Side-chain variants of a minibinder against a putative zinc ribbon domain-containing protein

The starting design was a 93-residue minibinder that lay against its target, a putative zinc ribbon domain-containing protein, mainly through its first helix and the preceding loop.

Target sequence: MEIAHRCQSCGMPLGTGFYGSDEAEKDVSDYCRFCFQQGEFTNKDLTLEQMIQTSVDHMKKELHFSEEKAKELTQTTIPHLKRWKK

Starting design: KSFLSGFSKAERLAYFFFITLNFFLFMIENGEDFDREEILDRLVDLGTRVILESKRLFLQAIEAAYNNFEDKEAKKFTLRLKRKTIEKAKALQ

Structure prediction before any mutation:
Amino acid sequence: MEIAHRCQSCGMPLGTGFYGSDEAEKDVSDYCRFCFQQGEFTNKDLTLEQMIQTSVDHMKKELHFSEEKAKELTQTTIPHLKRWKK
Amino acid sequence: KSFLSGFSKAERLAYFFFITLNFFLFMIENGEDFDREEILDRLVDLGTRVILESKRLFLQAIEAAYNNFEDKEAKKFTLRLKRKTIEKAKALQ
């Protein structure tokens, strides 16, 4: 059922070639290469709301979800990712 | 502000291609109903845009997606996508 974990910043499925890296440039298990490089977030100033809106825009444009459905899916998943949890 | 503003065009396209591909492979694995040929055509168009910027990133995305799913139909879909996208990209060059 569950195949791969997701980037704990953006929710993207992880896979070979798309893992982020630590300070020693070794693959990390929790973040993708677009969100986490050399031990740091590449987008440190990104807010939770900005992350959600990017995902909503993508789901509408490429996956043909309505805005309502895209918001429902992203707002129930993204705030619970490790980076955004309090 | 853009989530991916510090990344090249190739990297932004590869990101969106990969996440879209994995979403539909997950649907295939779970037996969800959708128009596979329509979605295949859309993914070919998106993947072609990735190849024209970076064939390396396209191939990395395909390999990662292929290995993310054990389902035979998901793997067949990924291989069809790879072949059609490479053929289309060659025809445009």

The binder's opening loop covered a hydrophobic patch around target Phe34, while helix 1 ran from target Met12 and Pro13 across to His58 and Leu63. Helix 2 reached target His64, and helix 3 rested near target Phe18. All structures and binding effects were computed, and none has been tested experimentally. Each variant was built on and compared with the reference, the best design up to that point.

The first edit, p.Phe23Trp, enlarged a helix 1 ring lying against target Leu63 and Phe65. The ranking was essentially unchanged. Tryptophan also reached target Met59, without apparent benefit.

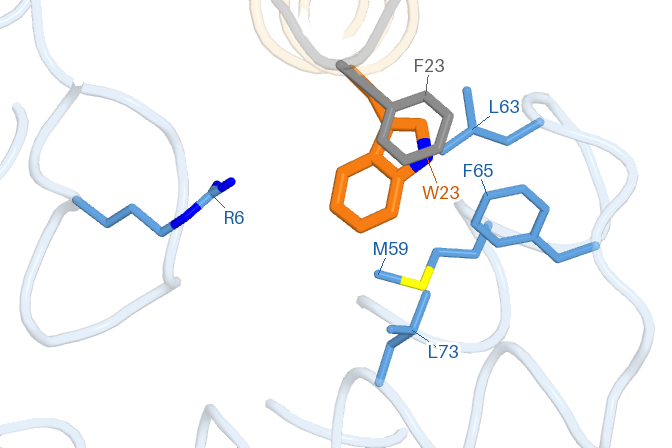
The p.Phe23Trp edit (old side chain gray, new orange) with target Met59, Leu63 and Phe65 (blue). Throughout, dashed lines are the polar contacts of just the one model drawn; the discussion ignores those that don't recur across predictions.

In p.Arg42Lys/p.Leu57Lys, the original helix 2 arginine hydrogen-bonded to target His64, and the helix 3 leucine grazed target Phe18 and Arg33. The variant ranked far lower. It could not be placed reliably on the target, so contacts could not explain the drop or assign it to either edit.

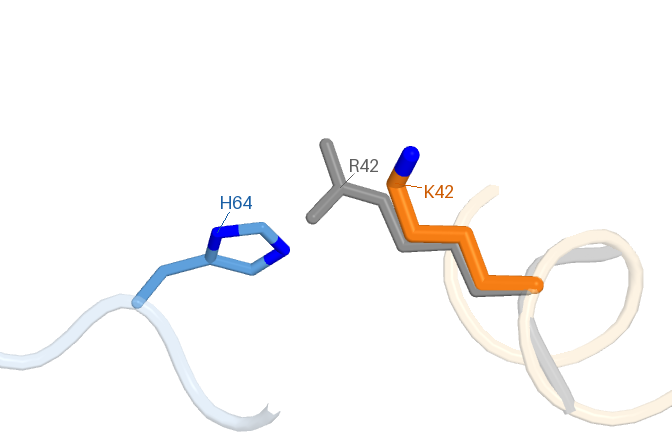
The p.Arg42Lys edit, overlaid on the reference pose, with target His64.

The pair p.Glu11Asp/p.Phe18Ser shortened two helix 1 residues: a glutamate skimming target Arg33 and Phe34, and a ring resting on target Met12, Pro13 and Phe18. Predicted binding was much stronger, and this became the reference. The binder shifted, its Asp11 forming a salt bridge with target Arg33 while its Ser18 made little contact. The charge pair, the removal of bulk, or both may have allowed a better fit.

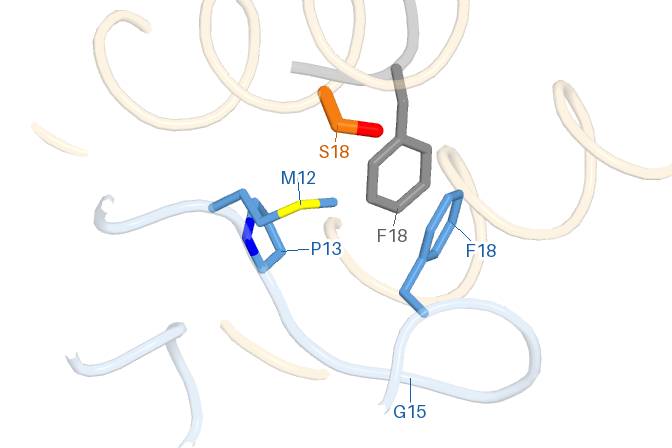
The p.Phe18Ser edit with target Met12, Pro13 and Phe18.

Next, p.Phe3Ala/p.Asn22His replaced a loop ring on target Phe34 and Cys35, and a helix 1 asparagine hydrogen-bonded to target Arg6 and the Gly11 backbone. It scored below the reference. Alanine scarcely reached the target, and histidine kept the backbone bond but lost that to target Arg6. Either loss could have been responsible.

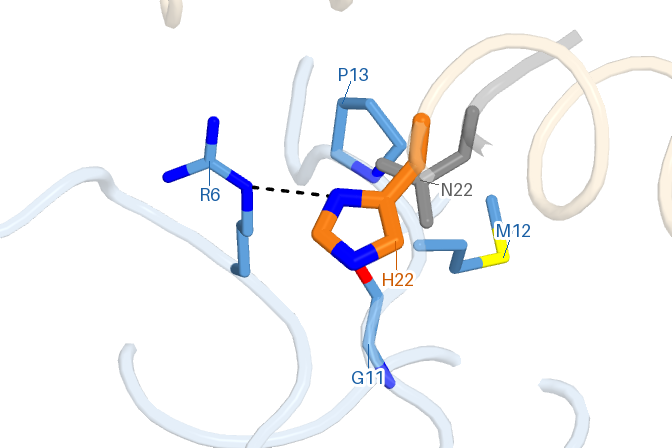
The p.Asn22His edit with target Arg6, Gly11, Met12 and Pro13.

The edit p.Phe16Ala removed a helix 1 ring from against target His58. The result was level with the reference. Alanine only brushed the histidine, suggesting that the ring offered little net benefit.

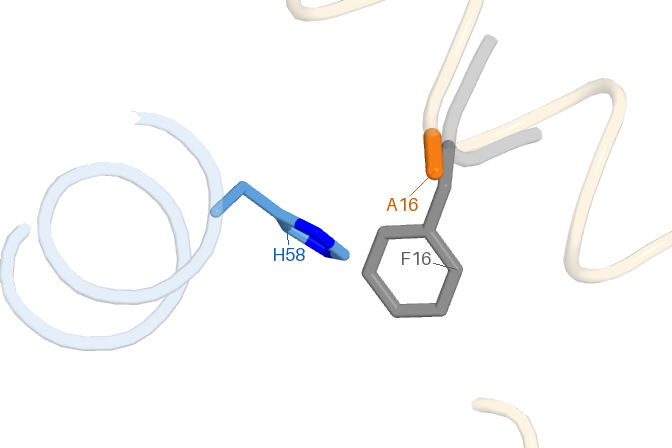
The p.Phe16Ala edit beside target His58.

With p.Leu57Ile/p.Phe69Tyr, the edits fell on the leucine near target Phe18 and Arg33 and on a loop ring touching target Arg6. The pair came out behind in the prediction. Tyrosine added a hydrogen bond to target Arg6, but helix 1 lost its backbone bond to target His58 and its contact with target Gly11, which may have outweighed the gain.

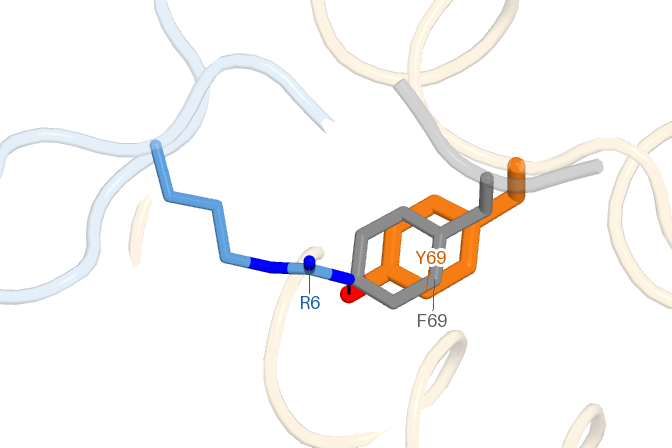
The p.Phe69Tyr edit beside target Arg6.

The variant p.Lys1Asn/p.Phe23Tyr altered the first residue, which had no lasting target contact, and the helix 1 ring now seated on target Ser55, Met59 and Thr74. It ranked higher, and both edits were kept. Tyrosine lay against target Met59, Leu73 and Thr74. A ring with a hydroxyl plausibly suits this partly polar surface, although its effect was not isolated.

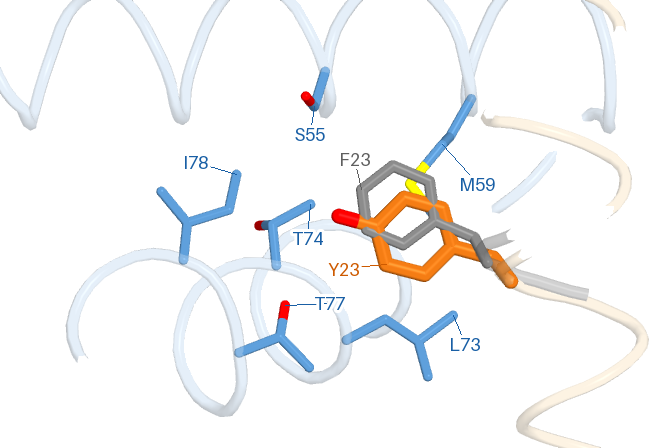
The p.Phe23Tyr edit with target Met59, Leu73, Thr74 and Thr77.

In helix 3, p.Asn67Trp replaced an asparagine just within reach of target Ala4. Predicted binding was similar. Tryptophan found no consistent partner, so its extra surface probably went unused.

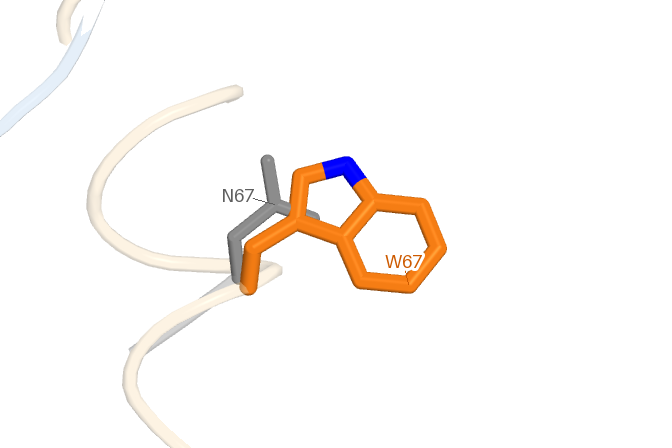
The p.Asn67Trp edit, with no target residue near enough to draw.

The edit p.Leu46Ala trimmed a helix 2 leucine that lacked a stable target contact. The ranking held steady. Alanine likewise stayed clear, suggesting that the position mattered little in this reference.

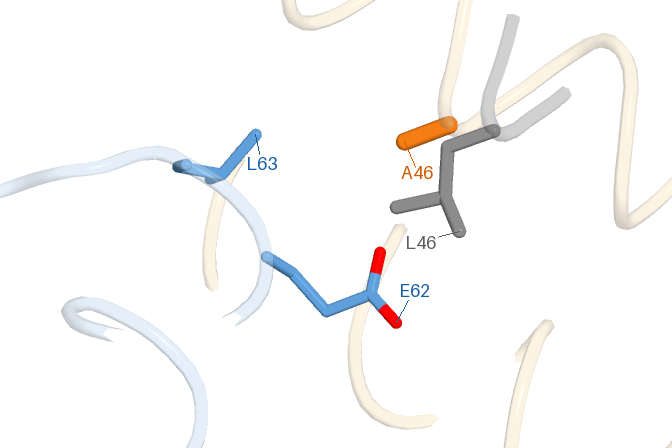
The p.Leu46Ala edit with target Glu62 and Leu63.

The edit p.Phe16Ala was then made in the current reference, where the ring still leaned on target His58. This time it scored above the reference and was carried forward. Alanine stayed against target His58, which binder Tyr15, Ile19 and Thr20 now also packed around, although the threonine lost its hydrogen bond to it. Removing the ring may have let helix 1 settle closer, a benefit that apparently depended on the surrounding sequence.

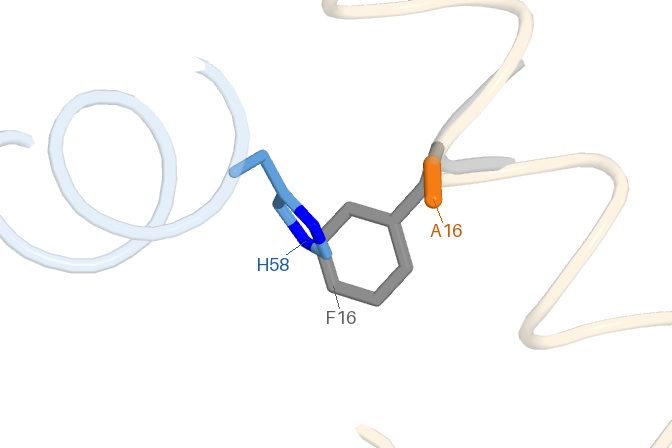
The p.Phe16Ala edit next to target His58.

One helical turn along, p.Ile19Trp enlarged a residue touching target Met12 and His58. Predicted binding was far weaker. Tryptophan hydrogen-bonded to the target Cys10 backbone and met target Gly11, Met12 and Met59, but binder Thr20 came away from target His58 and Glu62. The bulky indole probably wedged the helix outward.

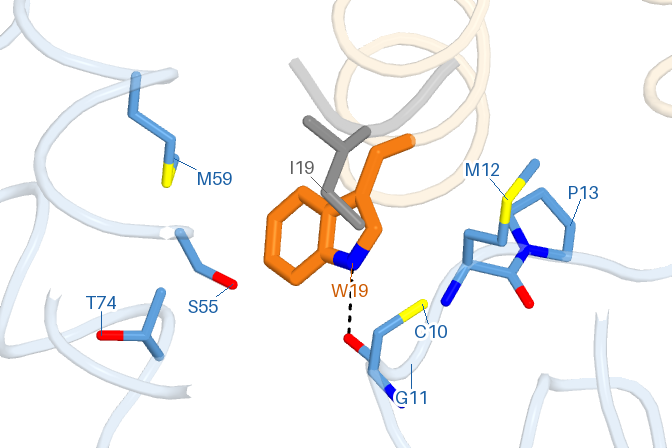
The p.Ile19Trp edit with target Cys10, Gly11, Met12 and Met59.

Also in helix 1, p.Phe24Val replaced a ring in marginal contact with target Leu63 and Phe65. The variant came out ahead in the prediction and became the reference. Valine only grazed target Leu63, but binder Ile19 gained target Ser55, and binder Asn68 traded a hydrogen bond to the target Leu14 backbone for one to target Arg6. The benefit was therefore probably indirect.

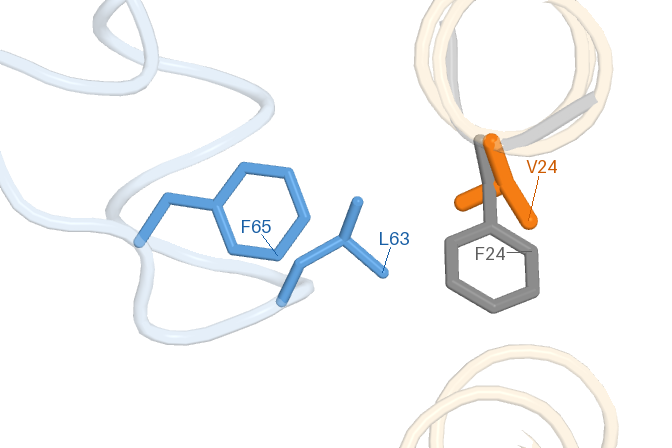
The p.Phe24Val edit with target Leu63 and Phe65.

The pair p.Phe7Tyr/p.Ile19Val changed a loop ring on target Phe34 and the isoleucine on target Met12 and Ser55. It scored about the same. Tyrosine added hydrogen bonds to target Gln37 and the Arg33 backbone, while valine lost target Met12, so gain and loss may have cancelled.

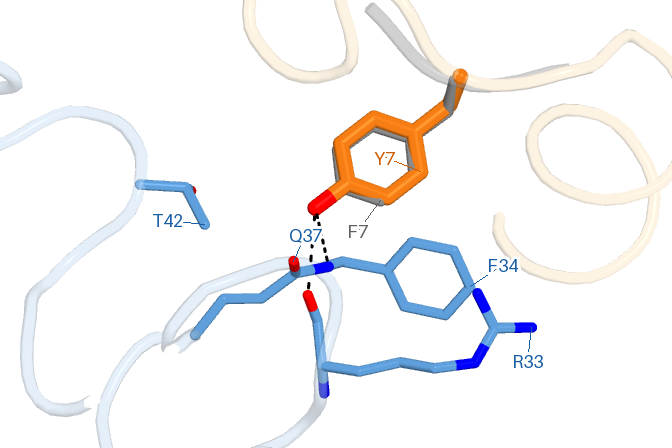
The p.Phe7Tyr edit with target Arg33, Phe34 and Gln37.

In helix 3, p.Ala64Phe replaced a methyl group resting on target Pro13. This variant fell far below the reference. The ring spread over target Pro13, Leu14 and Gly15, while distant contacts with target Met51, Ser55 and His58 disappeared. Bulk against this target loop may have tilted the binder.

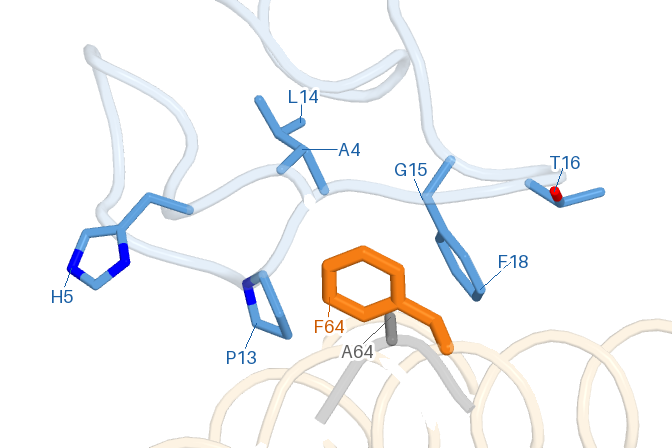
The p.Ala64Phe edit with target Pro13, Leu14 and Gly15.

The edit p.Asn22Trp removed the helix 1 amide that hydrogen-bonded to target Arg6 and touched target Pro13. No clear change in rank followed. Tryptophan lay against both residues, perhaps making up for the lost bond.

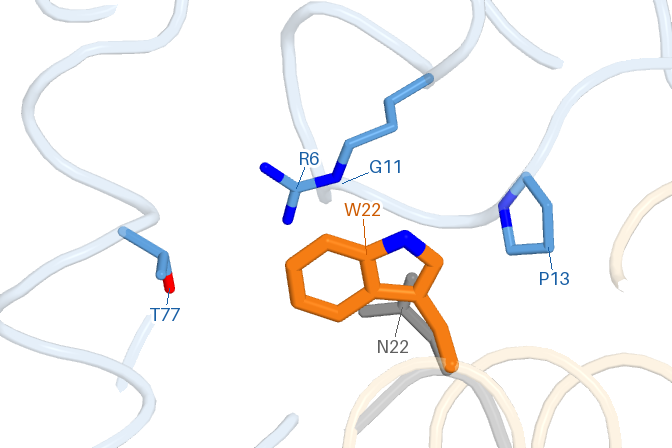
The p.Asn22Trp edit with target Arg6, Gly11 and Pro13.

With p.Asn22Val, the same amide beside target Arg6 and Pro13 gave way to a small, branched side chain. Predicted binding was again comparable. Valine touched both partners, suggesting that neither the hydrogen bond nor a large side chain was required.

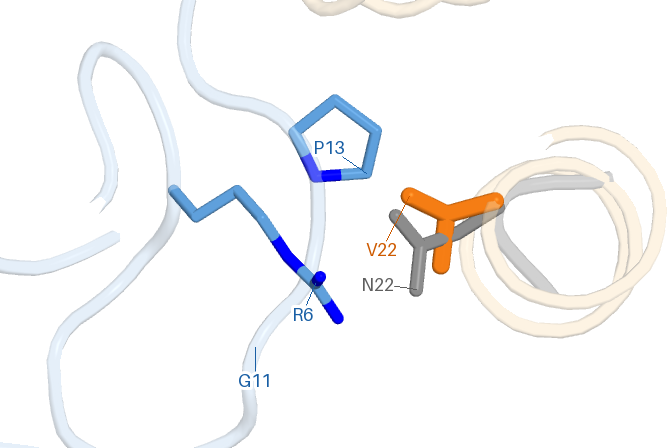
The p.Asn22Val edit with target Arg6, Gly11 and Pro13.

The variant p.Asn22Gln/p.Met27Ile lengthened that amide and replaced a helix 1 methionine lying on target Phe65, Lys69 and Leu73. It ranked alongside the reference. Glutamine touched target Arg6 and Pro13 without the hydrogen bond, and isoleucine retained target Phe65 and Leu73, which apparently sufficed.

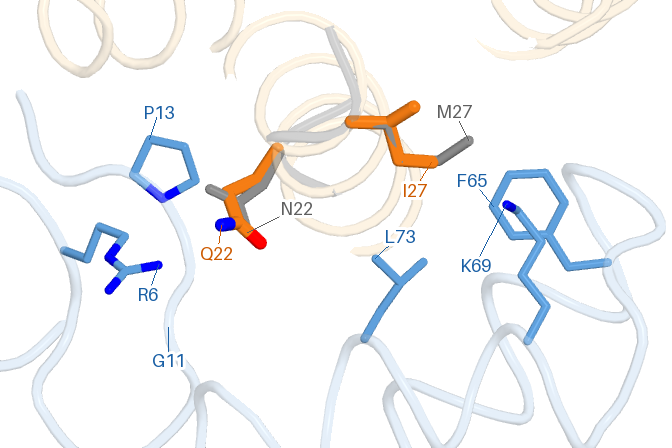
The p.Asn22Gln/p.Met27Ile edits with target Arg6, Pro13, Phe65, Lys69 and Leu73.

In helix 3, p.Asn68Ser shortened a residue that hydrogen-bonded to target Arg6 and the His5 backbone and touched target Pro13. The prediction hardly moved. Serine was left with a backbone hydrogen bond to target Arg6, so the amide's contacts seemed dispensable.

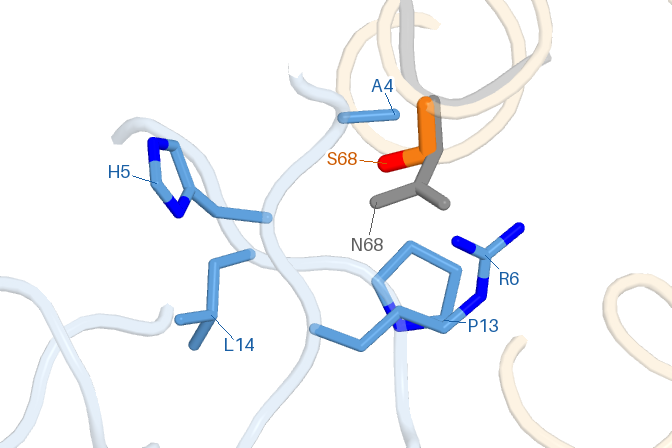
The p.Asn68Ser edit with target His5, Arg6 and Pro13.

The pair p.Arg42Lys/p.Ala64Asn changed the arginine on target Leu63 and His64 and the alanine on target Pro13. It was on a par with the reference. Lysine kept the packing but lost the hydrogen bond to target His64, while asparagine met target Leu14 and Gly15 and bonded to the Thr16 backbone. A modest polar group may fit this loop where a ring did not, and lysine was tolerated in this setting.

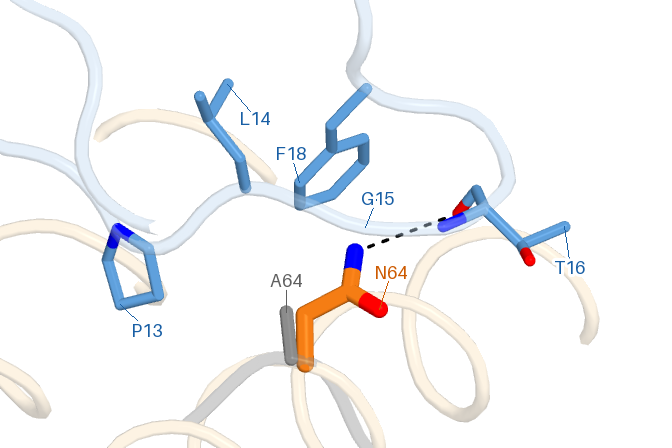
The p.Ala64Asn edit with target Pro13, Leu14, Gly15 and Thr16.

The best design overall carried p.Lys1Asn/p.Glu11Asp/p.Phe16Ala/p.Phe18Ser/p.Phe23Tyr/p.Phe24Val. It ranked far above the start, and its interface was predicted with confidence.

Final design: NSFLSGFSKADRLAYAFSITLNYVLFMIENGEDFDREEILDRLVDLGTRVILESKRLFLQAIEAAYNNFEDKEAKKFTLRLKRKTIEKAKALQ

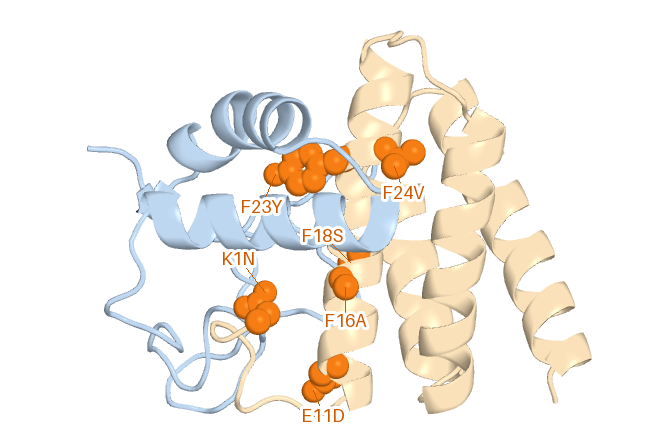
The final complex, with the target pale blue, the binder pale orange and side chains that differ from the start as orange spheres.

For this target, the predictions favored a binder with aromatic residues at positions 3, 7 and 15 around target Phe34, a medium aliphatic side chain at 19, and tyrosine at 23 against target Met59 and Leu73, hydrogen-bonded to target Thr77. Hydrophobic residues at binder positions 26, 27, 39 and 43 covered the patch of target Leu63, Phe65 and Leu73. Complementary charges completed the modeled interface, with binder Asp11, Glu32 and Arg49 opposite target Arg33, Lys69 and Glu62, respectively, although no variant isolated these pairs.

The predictions also favored smaller residues over phenylalanine at binder positions 16 and 24 and, together with Asp11, at 18. Binder positions 22, 67 and 68 tolerated change. The clearest things to avoid were large rings at binder positions 19 and 64, which added local contacts while others were lost across the interface.